User: What is the target?

Reply: It is chromobox protein like protein 5 from Attini ants, possibly just one domain of it.

User: Here are the starting sequences.

Target: MKDDSRIQGFKRELEADKILGSADDNGKLMYLMQWKGTDAVDMVSASEANAKCPQIVIRFYEERITWKRAKVKP

Nanobody binder: QVQLVESGGGSVQAGGSLRLSCAASGRTSGIVLTAWFRQAPGKERENVAVIFFEGDTTYYAESVKGRFTISRDNAKNTVYLQMNSLKPEDTAVYYCAATYRRGSRYGPPEYEGYWGQGTQVTVSS

A model of the two together, with the target as the first chain:
Amino acid sequence: MKDDSRIQGFKRELEADKILGSADDNGKLMYLMQWKGTDAVDMVSASEANAKCPQIVIRFYEERITWKRAKVKP
Amino acid sequence: QVQLVESGGGSVQAGGSLRLSCAASGRTSGIVLTAWFRQAPGKERENVAVIFFEGDTTYYAESVKGRFTISRDNAKNTVYLQMNSLKPEDTAVYYCAATYRRGSRYGPPEYEGYWGQGTQVTVSS
């Protein structure tokens, strides 16, 4: 959408707020990103999110995962 | 079942080096990322370094950038944290954690996470 006047993804120049979900798009991992300063959500690639807001990606996995083993006493 | 086995912790003088290892076993495919976290006494747990398996993209906390290197060896299913120029403030319990994608490619991806038991790193003045 290089010539489209719509603003999407990291082109919004807004702070990423959180990842709401993930999807596979033709073999590429994608995230549904919520942005601060708007109600809009849109899809960004995992590779771009990993590079530009890795802490948001890390938090997504921390919040979504049933964690096993590490803190449980035998 | 997935297990993460941590090793390489110990005591070292300031300026020294240690290499931590996080060996994965049980299931070794489907890893999305591996991370090292640390927790010092009286402090909140903090992320230290992450390697995203897509493209081997890495992330480092500012406090360790330039001194620590995260890497992986696929043949051994192991992720490493090379820690150089260690400082007393690096003293902490270090944990590795891995996120796995579960199941088939149909429908939304689902994930599982696993933590190691932690390994103590102590850096003396």

Where is the site?

Reply: It spans a helical surface around target Ile58 and Tyr61, and strands at Ser22 to Asp24 and Thr66 to Arg69. Numbering is sequential along each chain, with no antibody scheme. All structures and binding effects here are computed, not measured. Each variant is compared with the best design so far, the reference.

User: What does swapping binder Thr99 to Val in CDR3 do?

Reply: It is predicted to boost binding and is kept. Valine retains threonine's packing against target Tyr61 and Ile65 and adds Trp67. A methyl probably suits these hydrophobic neighbours better than a hydroxyl.

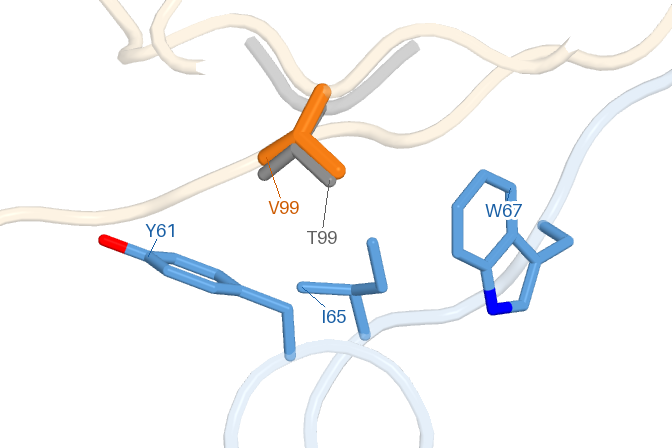
Thr99 to Val (old gray, new orange), with target Tyr61, Ile65 and Trp67 in blue. Each close-up shows one of several predicted models, with close polar atoms joined by dashes; some don't hold up in repeat predictions, and the text doesn't count them.

User: And Arg101 to His, in the same loop?

Reply: The modelled interface deteriorates, so arginine stays. It forms a salt bridge with target Asp24, whereas histidine, shorter and mostly neutral, finds no lasting contact.

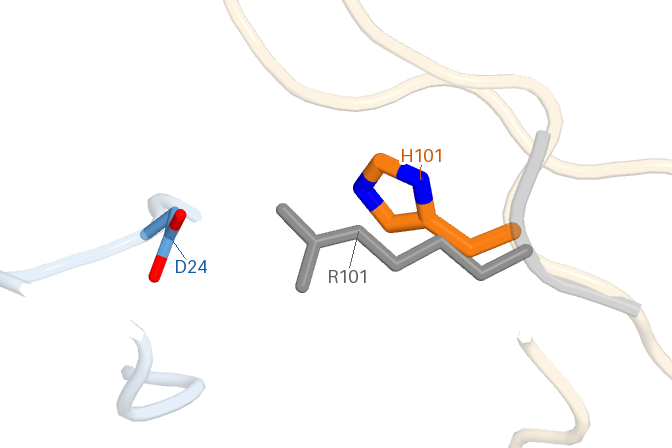
Arg101 to His, with target Asp24.

User: What about Val50 to Phe in CDR2, with Glu112 to Arg and Gly113 to Gln in CDR3?

Reply: This variant is predicted to bind far worse. In the reference, Val50 meets target Ile58, Glu112 grazes Ile65 and Lys68, and Gly113 pairs backbones with Lys68. The variant cannot be placed reliably, so contacts cannot single out a cause.

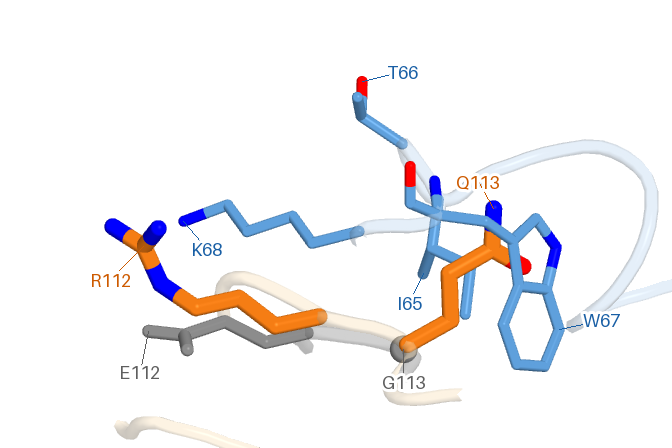
Gly113 to Gln and Glu112 to Arg, overlaid on the reference pose beside target Ile65 to Lys68.

User: Tyr114 to Asp, in CDR3?

Reply: It underperforms in silico. Tyrosine rests against target Lys68 and Ala70, while aspartate only brushes that stretch, and binder Trp115 loses its backbone bond to Lys68. Negative charge apparently cannot replace the ring's packing, even beside a lysine.

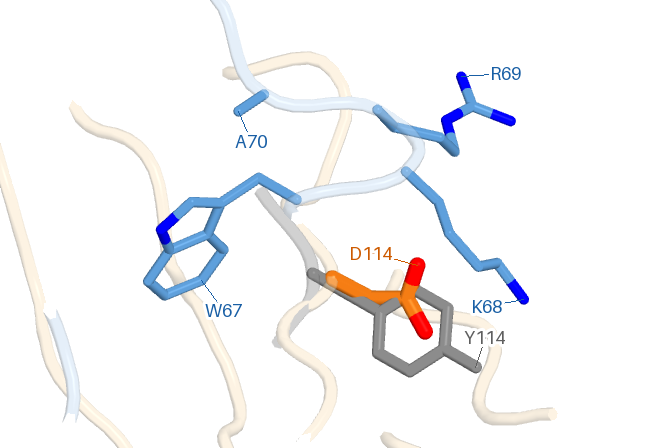
Tyr114 to Asp, with target Trp67, Lys68, Arg69 and Ala70.

User: How does Pro109 to Tyr, also in CDR3, fare?

Reply: The swap is predicted to weaken binding. Proline sits against target Ser22 and Ala23; tyrosine only skims Ser22 and Asp24, and binder Arg101 loses its salt bridge. The bulky ring may disturb the loop.

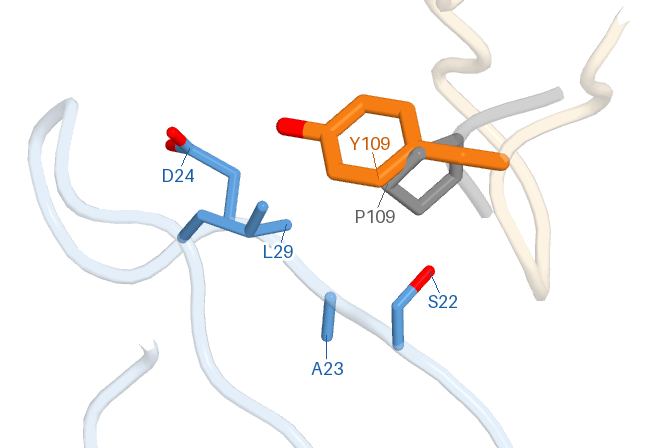
Pro109 to Tyr, with target Ser22, Ala23 and Asp24.

User: And nearby Tyr111 to Ser?

Reply: Predicted binding is about unchanged, and the reference stands. Serine gives up a hydrogen bond to target Ser22 and packing against Tyr61 and Ile65. Binder Pro109 gains target Phe60, which may partly compensate.

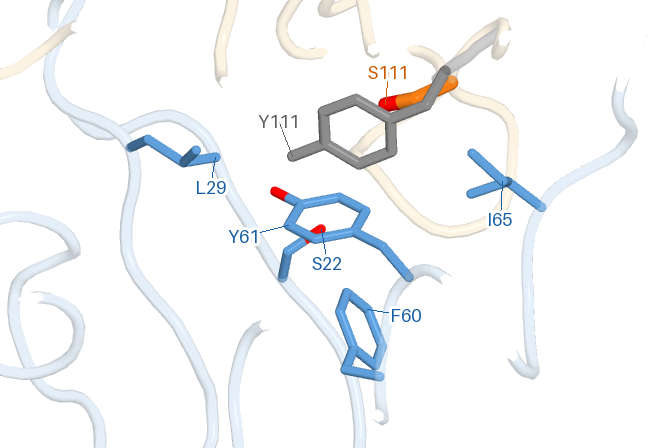
Tyr111 to Ser, with target Ser22, Phe60, Tyr61 and Ile65.

User: What about Glu54 to Gln in CDR2?

Reply: The modelled interface improves, making this the reference. Glutamate simply leans on target Ser47. Glutamine hydrogen-bonds to Ser47 and the Leu29 backbone, contacts Lys28 and Leu29, and bonds to Asn50 through its own backbone. Its amide can donate hydrogen bonds, which plausibly helps.

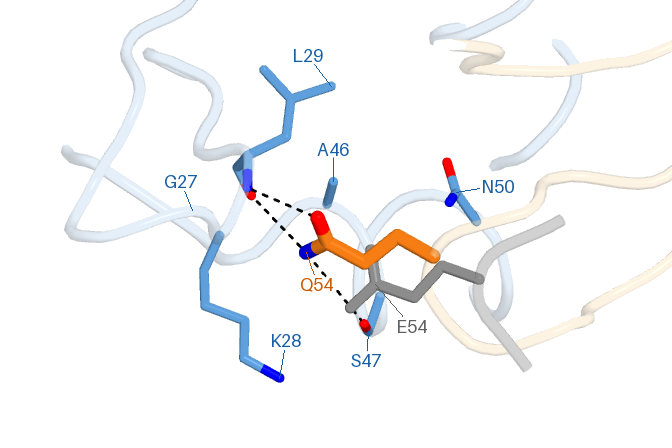
Glu54 to Gln, with target Lys28, Leu29, Ser47 and Asn50.

User: Tyr59 to Phe in CDR2, together with Pro109 to His and Tyr114 to Arg?

Reply: Together they are predicted to diminish binding greatly. Phenylalanine keeps target Pro54 and Ile58 but lacks the hydroxyl for bonding to Gln55. Histidine loses target Ser22 and Ala23, and arginine loses Ala70. The blame cannot be apportioned.

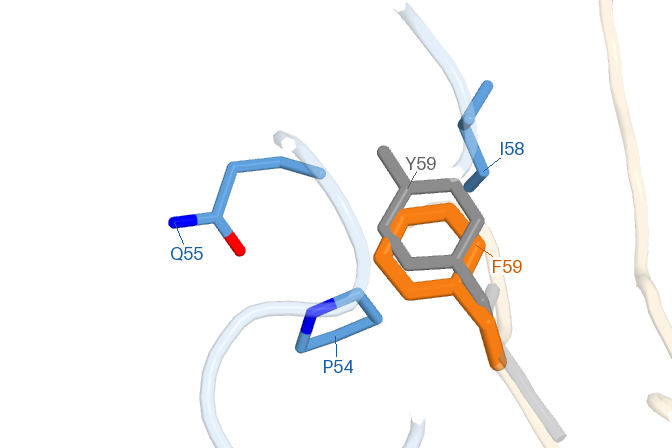
Tyr59 to Phe, with target Pro54, Gln55 and Ile58.

User: Thr57 to Ser, in CDR2?

Reply: It outperforms the reference in silico and is carried forward. Both residues lie against target Asn50 and Ala51, so the contacts do not explain why shedding a methyl helps.

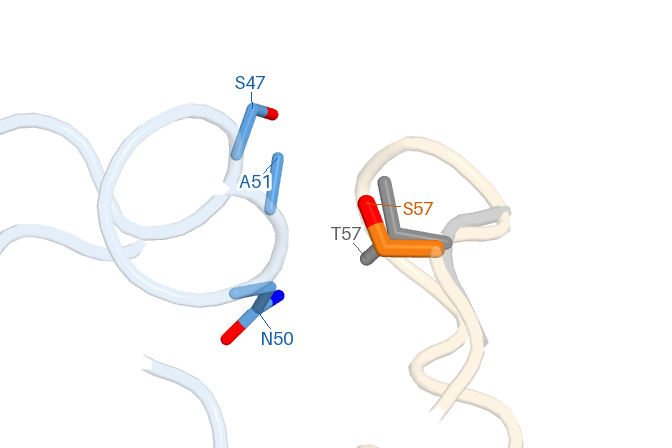
Thr57 to Ser, with target Asn50 and Ala51.

User: What does Tyr114 to Leu do?

Reply: This variant is predicted to bind worse. Leucine holds target Lys68 but loses Ala70, and binder Val2 and Gln3 let go of target Lys71. Hydrophobicity alone seems insufficient; the broad ring may matter.

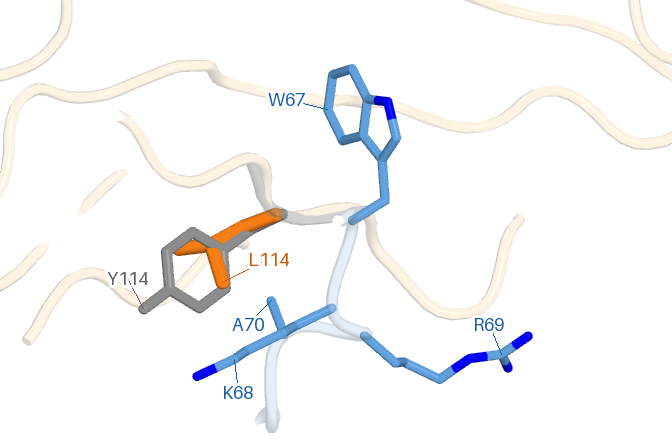
Tyr114 to Leu, with target Lys68 and Ala70.

User: And Pro109 to Met?

Reply: The modelled interface deteriorates. Proline now contacts only target Ala23, while methionine also reaches Ser22, Asp24 and Leu29. Since tyrosine underperforms too, proline's rigidity may count for more than extra contact.

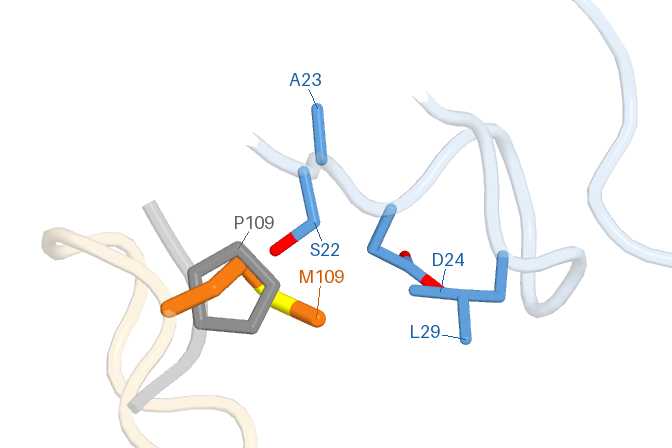
Pro109 to Met, with target Ser22, Ala23, Asp24 and Leu29.

User: How about Val50 to Gly, Gly113 to Glu and Tyr114 to Leu?

Reply: The trio underperforms heavily in silico. The binder shifts, with position 50 losing target Ile58 and position 114 losing Lys68 and Ala70. Glu113 bonds to target Thr66 and Trp67 in place of glycine's backbone pairing with Lys68. Only the leucine is known to be unfavorable alone.

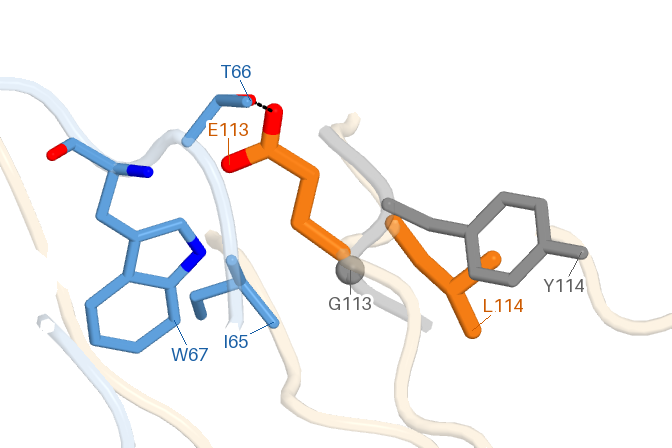
Gly113 to Glu and Tyr114 to Leu, with the old binder overlaid on the new pose beside target Ile65, Thr66 and Trp67.

User: Leu33 to Ala in CDR1, with Tyr59 to Trp and Arg101 to Pro?

Reply: These are predicted to weaken binding sharply. Alanine no longer reaches target Tyr61, tryptophan keeps tyrosine's packing without the Gln55 hydrogen bond, and proline forfeits the Asp24 salt bridge. Any of these losses could contribute.

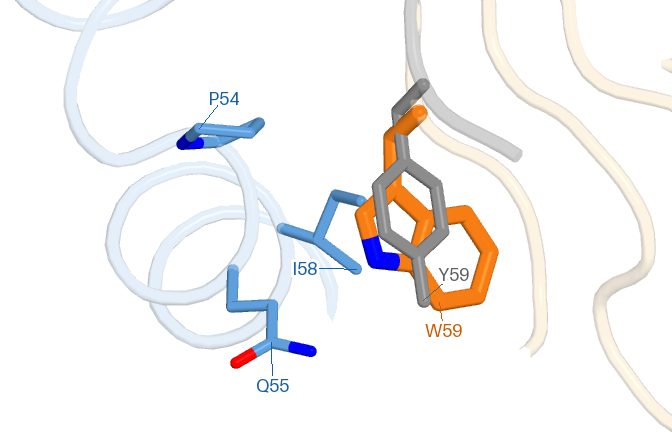
Tyr59 to Trp, with target Pro54, Gln55 and Ile58.

User: What about Leu33 to Met, Gln54 to Glu and, in CDR3, Ala98 to Leu?

Reply: This variant is predicted to bind better and becomes the reference. Methionine keeps target Tyr61. Glutamate rests on target Ala46 and Ser47, retaining only the Asn50 hydrogen bond, and Leu98 loses alanine's faint touch on Trp67. Elsewhere, binder Leu4 pairs backbones with target Lys71, and binder Arg101 trades its salt bridge for a hydrogen bond to Ser22. The benefit may be indirect, and no single swap can be credited.

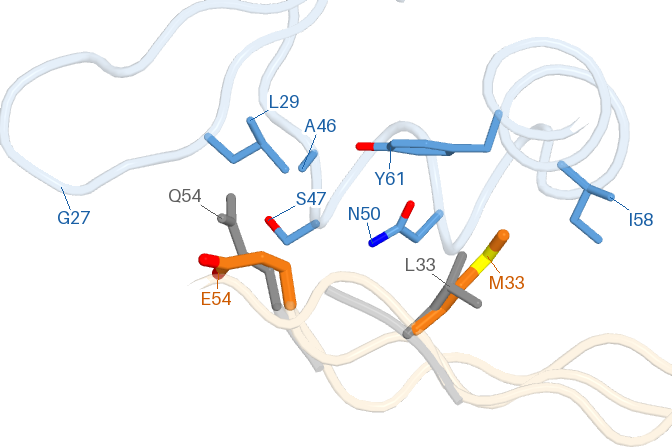
Gln54 to Glu and Leu33 to Met, with target Ala46, Ser47, Asn50 and Tyr61.

User: And Met33 to Leu, Thr34 to Val and Leu98 to Ala?

Reply: The modelled interface deteriorates greatly. Position 33 still meets target Tyr61, its CDR1 neighbour 34 has no stable contact either way, and Ala98 grazes Trp67. Binder Arg101 regains target Asp24 but leaves Ser22 and Ala23. Altered support for the loops is a possible cause, though the swaps cannot be separated.

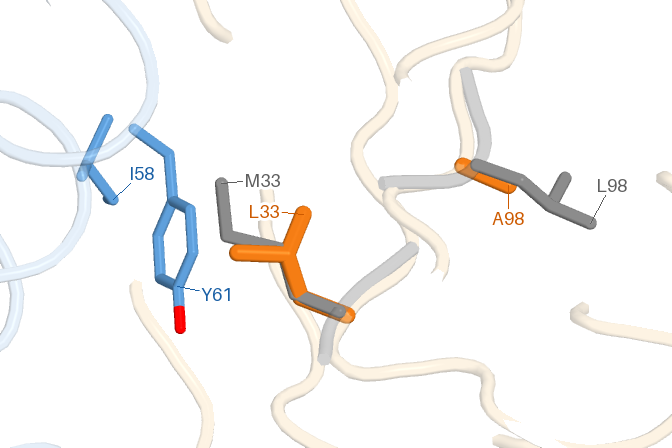
Met33 to Leu and Leu98 to Ala, with target Ile58 and Tyr61.

User: Phe52 to Leu, in CDR2?

Reply: It is predicted to diminish binding, so phenylalanine stays. Leucine keeps target Asn50, Pro54, Val57 and Ile58 and adds Tyr61, but binder Glu54, Ser57 and Val99 each lose some packing. The flat ring may seat this helical surface better.

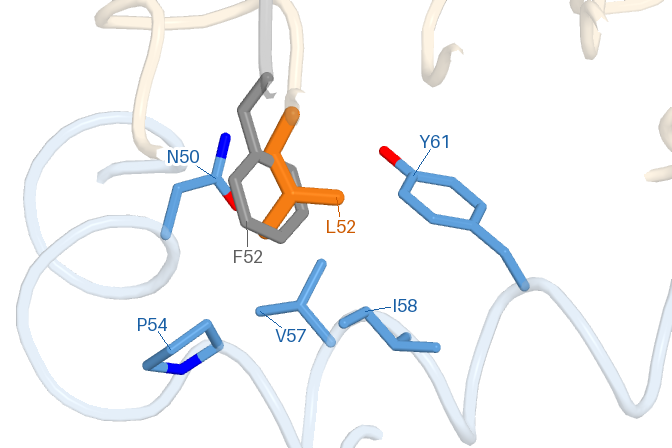
Phe52 to Leu, with target Asn50, Pro54, Val57, Ile58 and Tyr61.

User: Which design is best overall?

Reply: The one carrying Leu33 to Met, Thr57 to Ser, Ala98 to Leu and Thr99 to Val, with position 54 back at glutamate. It is predicted to bind far better than the start, through a confidently modelled interface.

Sequence: QVQLVESGGGSVQAGGSLRLSCAASGRTSGIVMTAWFRQAPGKERENVAVIFFEGDSTYYAESVKGRFTISRDNAKNTVYLQMNSLKPEDTAVYYCALVYRRGSRYGPPEYEGYWGQGTQVTVSS

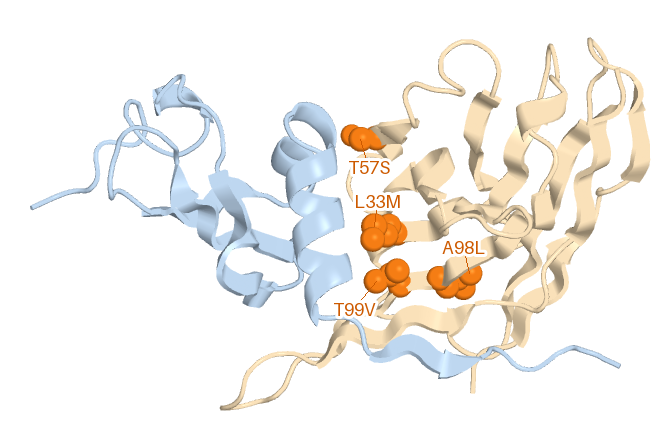
The final complex, target pale blue and binder pale orange, with changed side chains as orange spheres.

User: So what does this target want from a binder?

Reply: The predictions favor hydrophobic cover around target Ile58 and Tyr61 from binder Met33, Val50, Phe52 and Val99, with Tyr59 hydrogen-bonding to target Gln55 and a small serine at 57. Along target Thr66 to Lys71, they favor backbone pairing through binder Gly113, Trp115 and the N-terminus, supported by Tyr114's ring. Near target Ser22, they prefer a long, polar Arg101 and a rigid Pro109.

Binder position 111 tolerates serine. Glutamine at 54 helps alone but is untested alongside Met33 and Leu98. The predictions discourage replacing the rings at 52 and 114 with leucine, enlarging 109, or assuming that more contacts make a better design.